# Nanobody variants against a molybdenum cofactor guanylyltransferase

The target is molybdenum cofactor guanylyltransferase from Alcaligenaceae.

Target sequence: MLAGLSTPLPSLAAVILAGGLGRRMGYQQKGLLSLNQRPLIEHILDKISPYTEHIMISANAAHEQYQAFGYPVVADLAPYQQRGPLAGIYSGITQLAEDIELIQILPCDSPYLPNNLAWLFYQYLESHPDKDLVVAATDDKVHPVIMQCRRRILQPLKTYLDDPAKQNRVMGFIRSCDYGTIQFSNHQQFTNINEPSLLAGYQV

Starting nanobody, numbered sequentially along the chain: QVQLVESGGGLVRTGGSLRLSCAASGSTSNIRYIKWYRQAPGLQREWIATIRRDGKVAYASSVEGRFTGSRENEETVYLYLNNLEPEDTAVYYCEVRLYGSSEDYWGQGTQVTVSS

Predicted starting complex, target first:
């Protein structure tokens, strides 16, 4: 693993995706369930907060509970409600200050992500100005919602969301972009926490 | 490792104001944020404000516009309670979480009582 710097990265923001996972968990807010006595979203905040203070939480329910972590909470903009994670990405980026140039996208349910992930993505994009975004990959798959993108994707993303022929999958949008990948060797760091019983098993 | 002391509570009439303080001591260098909660008798504890290390504050809708949080330094925050109503009567607590820690640190609380 390349060691990243734990210092703020200029013009970087983050959008943490906390919406859209409630149905499988009985409409529970997955980001608020505890792993090792800490809410899942707090694990994600620990991964990103060393690199930026500009953090946006994308959530469509439990607004005040997410606000209690101290960061702005944005719901999906009305035309794009129920359009999956792309709606949250779009809506989050539109609320960021104009001097933000790079945006780290993170799910709330991958608490084991490498500590230097945002730094690796930042360095990749700094050295590849032609790329619109970079996405994480492991031997077994690509992880589309774990990506860092340039603000310039905002208009193409809007066009994608406005097109009724396009599917809601994040990878579909990524394939329409000029994107790179960063391969990670430890796929277990990218494990999603998908079931309440797994979360309960970590409590004492 | 972290001890918290709230102060500034008291009895005040409807429409009045109070300033609460929360002072942290001990191993405070890695404090993520300081939160304010309140608990009225028979009710669950309610989050009211979170004060980040950089001084930005998030508020619950029940107090937004009336309460103002501020940070004096890394260990001390204030909560200004304005235009108080009888429904604001509660014990007010601060809570601290450290980066990377599962441990919550709570103060003993300070009573705020709003009379009509």
């Amino acid at each position: 693993m390349l060691a990243g710097l734990s210092t703020p990265l200029p013009s970087l923001a983050a959008v943490i995706l906390a919406g859209g996972l409630g149905r499988r968990m009985g409409y529970q807010q997955k980001g608020l369930l505890s792993l090792n006595q800490r809410p899942l979203i707090e694990h994600i905040l620990d991964k990103i907060s060393p690199y930026t203070e500009h953090i946006m939480i994308s959530a469509n329910a439990a607004h005040e509970q997410y606000q209690a972590f101290g960061y702005p909470v944005v719901a999906d903009l009305a035309p794009y409600q129920q359009r999956g994670p792309l709606a949250g990405i779009y809506s989050g980026i539109t609320q960021l200050a104009e001097d933000i140039e790079l945006i780290q996208i993170l799910p709330c349910d991958s608490p084991y992500l490498p500590n230097n992930l945002a730094w690796l993505f930042y360095q990749y994009l700094e050295s590849h100005p032609d790329k619109d975004l970079v996405v994480a990959a492991t031997d077994d798959k690509v992880h589309p919602v774990i990506m860092q993108c340039r603000r310039r994707i905002l208009q193409p993303l809007k066009t994608y969301l406005d097109d009724p022929a396009k599917q809601n999958r994040v990878m579909g949008f990524i394939r329409s972009c000029d994107y790179g990948t960063i391969q990670f060797s430890n796929h277990q760091q990218f494990t999603n926490i998908n079931e309440p019983s797994l979360l309960a098993g970590y409590q004492v | 490792q972290v001890q918290l002391v709230e102060s500034g509570g008291g009895l005040v009439r409807t429409g009045g104001s109070l300033r609460l303080s929360c002072a942290a001591s001990g191993s405070t260098s890695n404090i993520r944020y300081i939160k304010w909660y309140r608990q009225a008798p028979g009710l669950q504890r309610e989050w009211i404000a979170t004060i980040r290390r950089d001084g930005k504050v998030a508020y619950a809708s029940s107090v937004e516009g009336r309460f103002t949080g501020s940070r004096e330094n890394e260990e001390t925050v204030y909560l200004y309670l304005n235009n108080l109503e009888p429904e604001d009567t509660a014990v007010y607590y601060c809570e601290v979480r450290l980066y990377g820690s599962s441990e919550d640190y709570w103060g003993q609380g300070t009573q705020v009582t709003v009379s009509s």

Every structure and effect described here is predicted, and none comes from a measurement.

## CDR2 and the CDR3 tip

Does the Y33F, Y59F, S102T variant enhance binding over the template, the best design so far? In the binder, Y33 hydrogen-bonds to target E42, Y59 grazes target Q67, and S102 rests on target Q37 and R38.

No, it reduces predicted binding, and no reliable pose emerges. Phenylalanine lacks the hydroxyl that reaches E42, and threonine adds a branch at 102, but the three replacements cannot be judged separately.

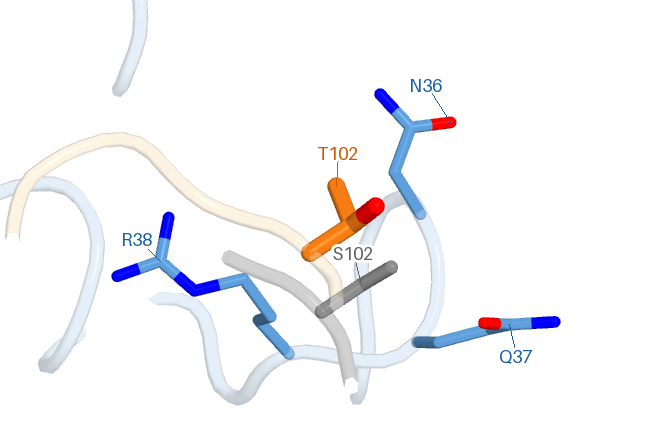
S102T near target N36, Q37 and R38, with the old side chain gray, the new one orange and target residues blue. These views use one predicted model apiece and draw its polar contacts as dashes; some don't hold up in repeat predictions, and the text doesn't count them.

How does binding shift, if at all, with A58Q and Y99F? The binder's A58 rests on target G70, while its Y99 only brushes target D46 and S49.

It shifts upward in the prediction, and this variant becomes the template. Q58 hydrogen-bonds to target Q67 and lies against Q67, G70, Y71 and P72, while F99 stays as marginal as the tyrosine. Glutamine's reach and polar amide are the likelier source of the gain, although neither replacement is tested alone.

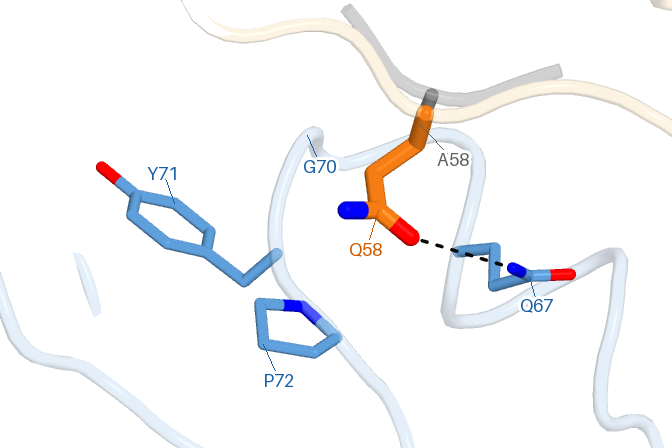
A58Q with target Q67, G70, Y71 and P72.

What is the impact of Q58V, G100F and S102G on binding strength? The binder's Q58 has the contacts just described, G100 skims target R38 and D46, and S102 lies against target Q37 and R38, hydrogen-bonding to Q37.

Predicted binding strength decreases. V58 loses the hydrogen bond and no longer reaches target Y71 or P72, and G102 hardly meets the target. Binder W47 and T50 also lose packing on target E64 and A68, respectively. F100 gains backbone-mediated hydrogen bonds with target R38 and D46, and binder Y37 meets target V204, but these gains apparently cannot offset the losses.

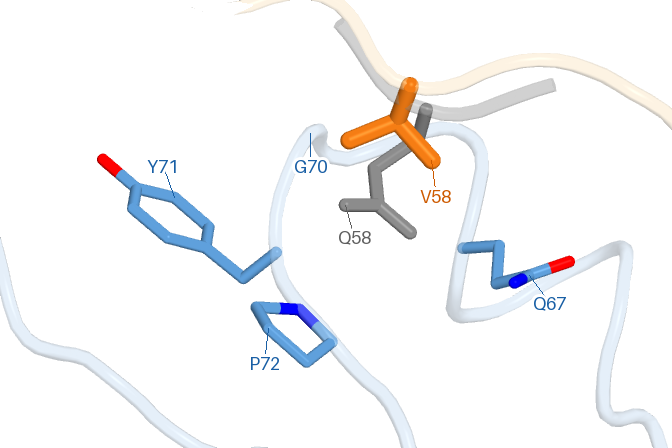
Q58V with target Q67, G70, Y71 and P72.

Would G100F alone hurt the binder's grip? The glycine it replaces makes only glancing contact with target R38 and D46.

No, predicted binding holds about steady, and the template is kept. F100 settles against target L2 and D46 and binder Y37 reaches target V204, while binder R97 loses its packing on target E42. These changes may cancel, which suggests that the previous decline owes more to position 58 or 102.

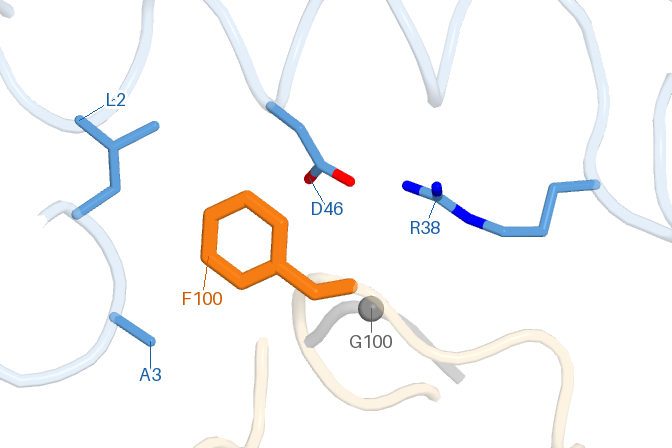
G100F with target L2, A3, R38 and D46.

## The CDR2 strand and the CDR3 loop

Does the T50H, D54H, F99L variant enhance binding? Binder T50 sits on target A68 and G70 and hydrogen-bonds to the A68 backbone. Binder D54 lies against the like-charged target E53, and F99 grazes target D46 and S49.

No, it greatly reduces predicted binding and yields no dependable pose. Removing an acid beside E53 looks sensible, but a histidine ring may be too large for threonine's place against the target backbone. No single replacement can be blamed.

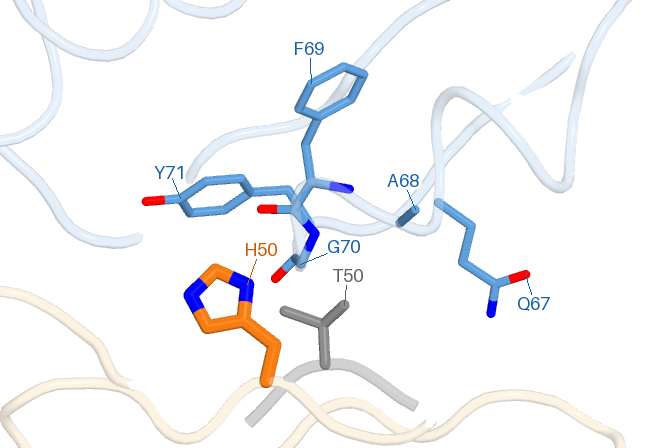
T50H with target Q67, A68, F69, G70 and Y71.

Can you tell how binding shifts with S101W? In the template, this CDR3 serine only brushes target R38 and E42.

It shifts far downward in the prediction, with no convincing placement of the binder. Such slight contacts do not explain the loss. The large indole may disturb the loop's shape or its approach to the target.

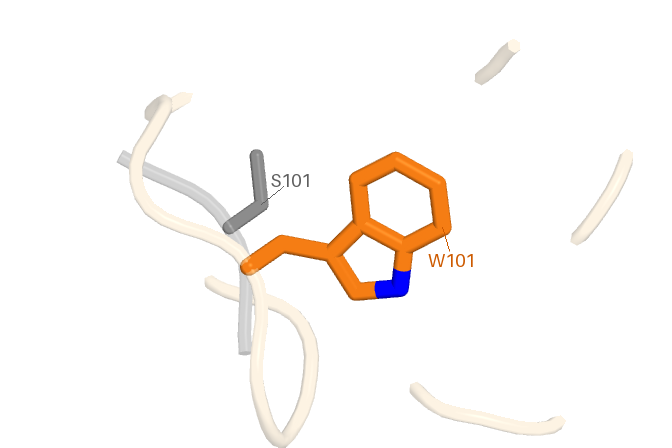
S101W, with no target residue close enough to be drawn.

What does R52H do to binding strength? This CDR2 arginine hydrogen-bonds to the backbone of target E53 and G70 and lies along target G70 and Y71.

Predicted binding strength decreases sharply, and the pose becomes uncertain. Here a single replacement is responsible. Arginine's long chain carries hydrogen-bond donors to backbone carbonyls, and the shorter, mostly neutral histidine probably cannot span that distance.

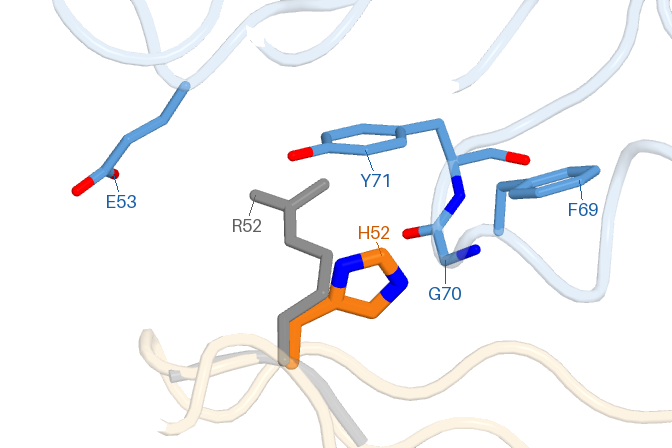
R52H with target E53, F69, G70 and Y71, the variant laid onto the template's pose.

Would T50D, R97E and S101F together hurt the grip? Binder T50 holds target A68 and G70, and S101 skims target R38 and E42. Binder R97 packs and forms a salt bridge with target E42, close to the like-charged target R38.

Yes, predicted binding is much weaker, and no trustworthy pose is found. E97 would face E42 with the same charge, D50 would put an acid near backbone carbonyls, and F101 again places a ring where tryptophan fares poorly. Any of these could contribute.

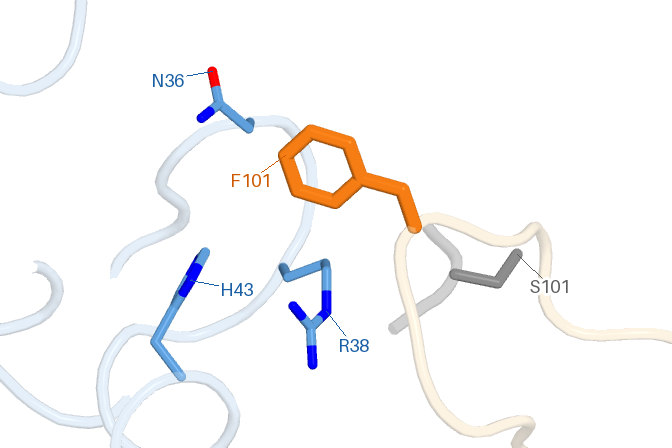
S101F with target N36, R38 and H43, the variant laid onto the template's pose.

## CDR3 beside target R38 and D46

Does the F99Y, S102L variant enhance binding? Binder F99 is at the fringe of target D46 and S49, while S102 hydrogen-bonds to target Q37 and rests on Q37 and R38.

No, it reduces predicted binding by a wide margin. Y99 merely grazes target D46, and L102 lies on target N36 and R38, giving up Q37. Binder Y33 also loses its packing on target F69. Since position 99 simply regains its starting residue, the greasy leucine on a polar loop is the stronger suspect.

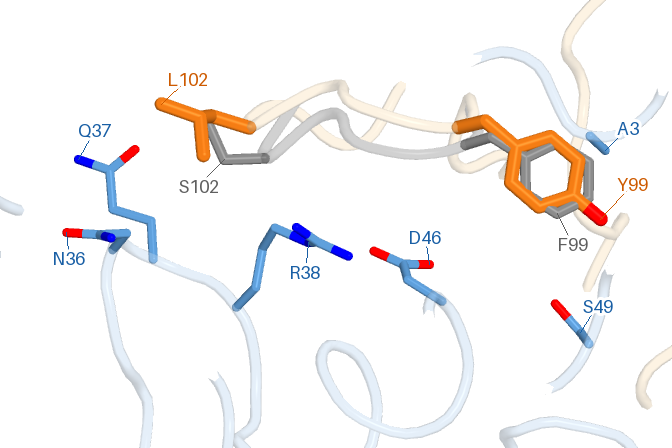
S102L and F99Y with target A3, N36, Q37, R38, D46 and S49.

How does binding shift, if at all, with G100K? The binder's glycine has no side chain and scarcely meets target R38 and D46.

It shifts upward in the prediction, and the variant becomes the template. K100 lies against target D46. Phenylalanine reaches the same residue without a net gain, so lysine's positive charge near the acid may be what helps, although no salt bridge is seen.

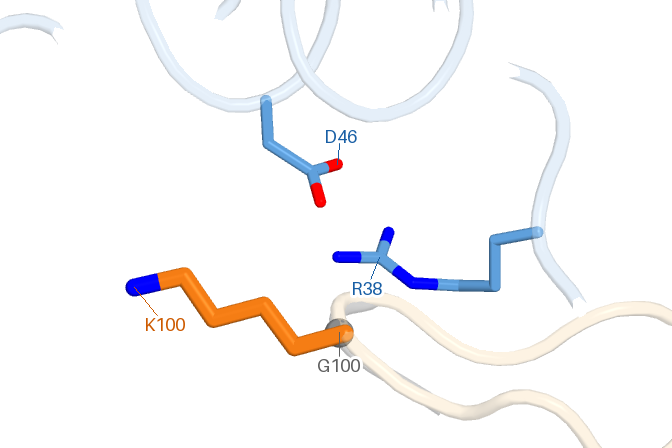
G100K with target R38 and D46.

What is the impact of Y33I, I34M and S102G? Binder Y33 hydrogen-bonds to target E42 and rests on target F69, I34 has no steady contact, and S102 lies on target Q37 and R38.

Predicted binding strength drops steeply, leaving no reliable pose. The variant removes both the tyrosine hydroxyl and the serine side chain, and glycine may loosen CDR3. This result alone cannot show which change matters.

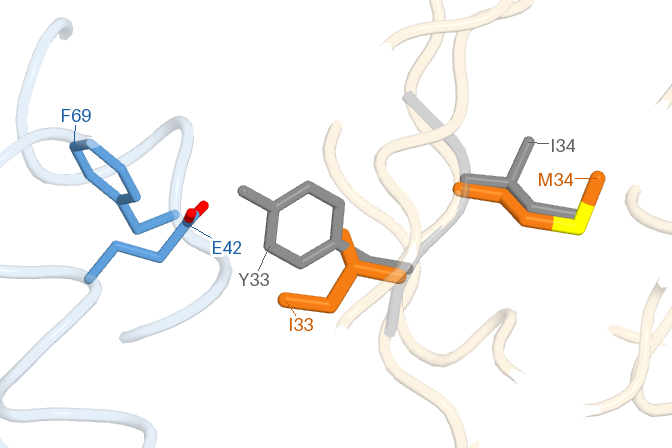
Y33I and I34M with target E42 and F69, the variant laid onto the template's pose.

Would Q58L with S102F hurt the grip? Binder Q58 hydrogen-bonds to target Q67 and covers G70, Y71 and P72 as well, while S102 rests on target Q37 and R38.

Yes, it is expected to weaken binding severely, and the binder finds no dependable position. Leucine cannot make glutamine's hydrogen bond, and phenylalanine may crowd the target loop. Both ideas fit the earlier variants, though neither is isolated here.

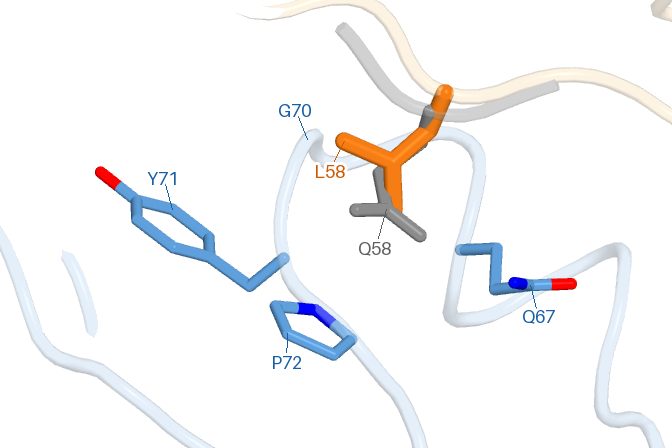
Q58L with target Q67, G70, Y71 and P72.

## CDR1 and the neighbouring loops

Does the Y33I, I34M, K35V variant enhance binding? Binder Y33 contacts target E42 and F69, I34 makes no lasting contact, and K35 now only grazes target A68.

Yes, it greatly enhances predicted binding and becomes the template. I33 keeps the packing on F69, M34 still has no steady contact, and V35 remains marginal. Binder R32 gains a salt bridge with target E42 and a hydrogen bond to the F69 backbone, while binder R97 loses packing on E42 but keeps its salt bridge.

Smaller side chains at 33 and 35 may give R32 room to settle. Y33I and I34M also appear in the poorly performing variant with S102G, so the difference lies in adding V35, keeping S102, or both.

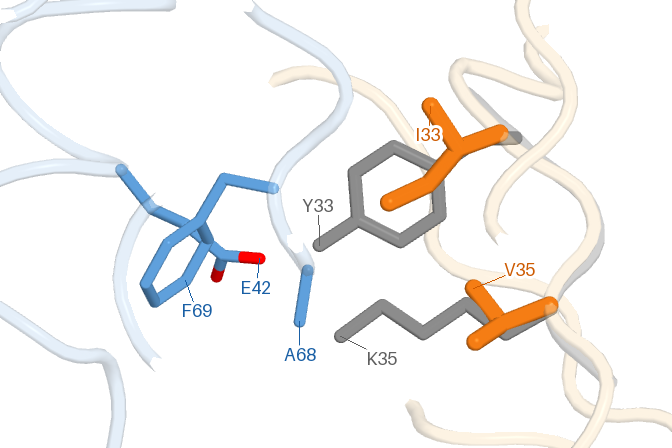
Y33I and K35V with target E42, A68 and F69.

Can you tell how binding shifts with R52I and K100R? Binder R52 hydrogen-bonds to the target E53 backbone and lies along target G70 and Y71. Binder K100 rests on target D46, with a backbone-mediated hydrogen bond to it.

It shifts far downward in the prediction, and the binder adopts a different pose. I52 meets target A68, while R100 packs and forms a salt bridge with target E53. Given the R52H result, losing R52 probably releases the original pose, though K100R may contribute.

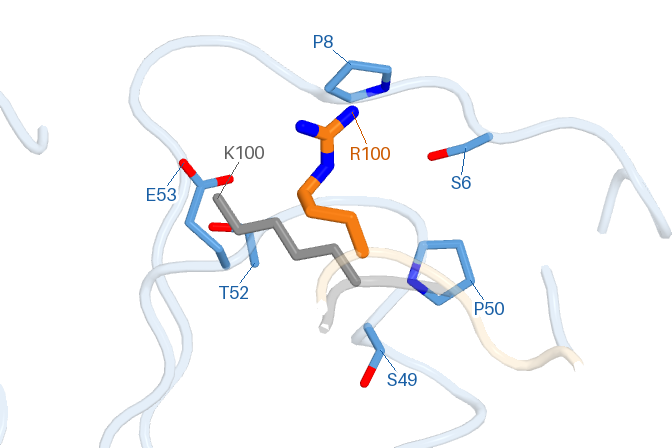
K100R with target S6, P8, S49, P50, T52 and E53, the template laid onto the variant's pose.

What do I33L, T50V and L98A do to binding strength? Binder I33 rests on target F69, and L98 brushes target R38. Binder T50 sits on target A68 and G70, hydrogen-bonding to the A68 backbone.

Predicted binding strength decreases greatly, and no convincing pose remains. Valine has threonine's shape without its hydroxyl, so the lost hydrogen bond is a plausible cause. The other two replacements could also unsettle their loops.

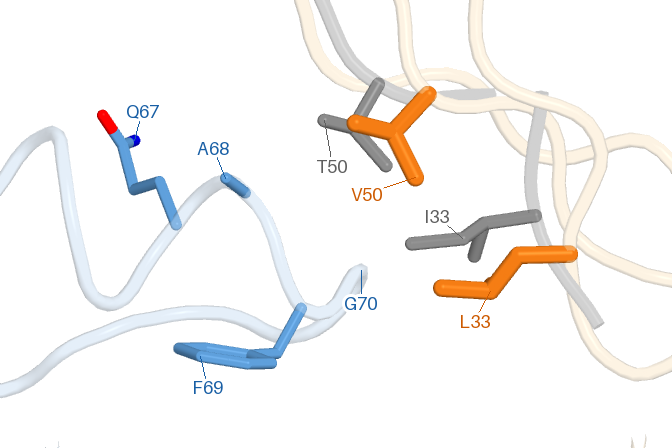
T50V and I33L with target Q67, A68, F69 and G70.

Would S102K hurt the binder's grip? The serine lies against target Q37 and R38.

Yes, predicted binding weakens, and the template is kept. K102 touches the same residues, so the contacts alone do not explain the decline. A long, positive side chain beside target R38 may bring repulsion.

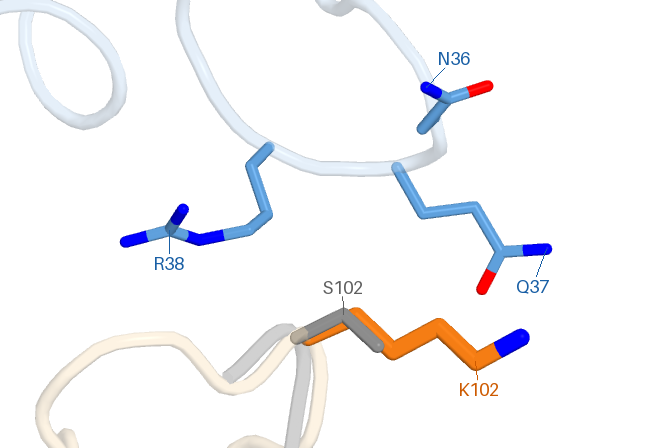
S102K with target N36, Q37 and R38.

## What the target wants from a binder

The best design carries Y33I, I34M, K35V, A58Q, Y99F and G100K. It has a confidently modelled interface and is predicted to bind far better than the starting nanobody.

Final sequence: QVQLVESGGGLVRTGGSLRLSCAASGSTSNIRIMVWYRQAPGLQREWIATIRRDGKVQYASSVEGRFTGSRENEETVYLYLNNLEPEDTAVYYCEVRLFKSSEDYWGQGTQVTVSS

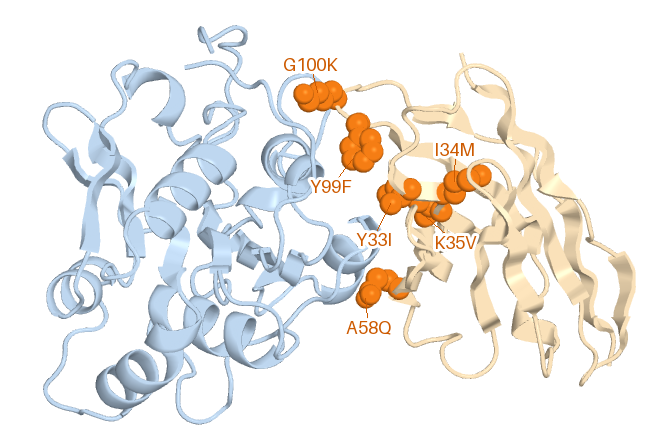
The final complex, with the target pale blue, the binder pale orange and side chains that differ from the start as orange spheres.

Along target Q67 to P72, the predictions favor a CDR2 that combines packing with hydrogen bonds: a small hydroxyl at binder 50, glutamine at 58, and arginine at 52, which also reaches the target E53 backbone. Binder W47 and S61 extend this surface to target E64.

Facing the target's acidic E42 and D46, they favor positive side chains: binder R32 and R97 at E42, and K100 at D46. Isoleucine at binder 33 suits target F69 when accompanied by M34 and V35. Beside target Q37 and R38, small, polar serines at binder 101 and 102 fare best.

The predictions argue against shortening binder R52, adding bulk at 101 or placing positive charge at 102. On weaker evidence from combined replacements, they also discourage hydrophobic residues at 58, an acid at 97, replacing T50, and any other substitution tried at 102.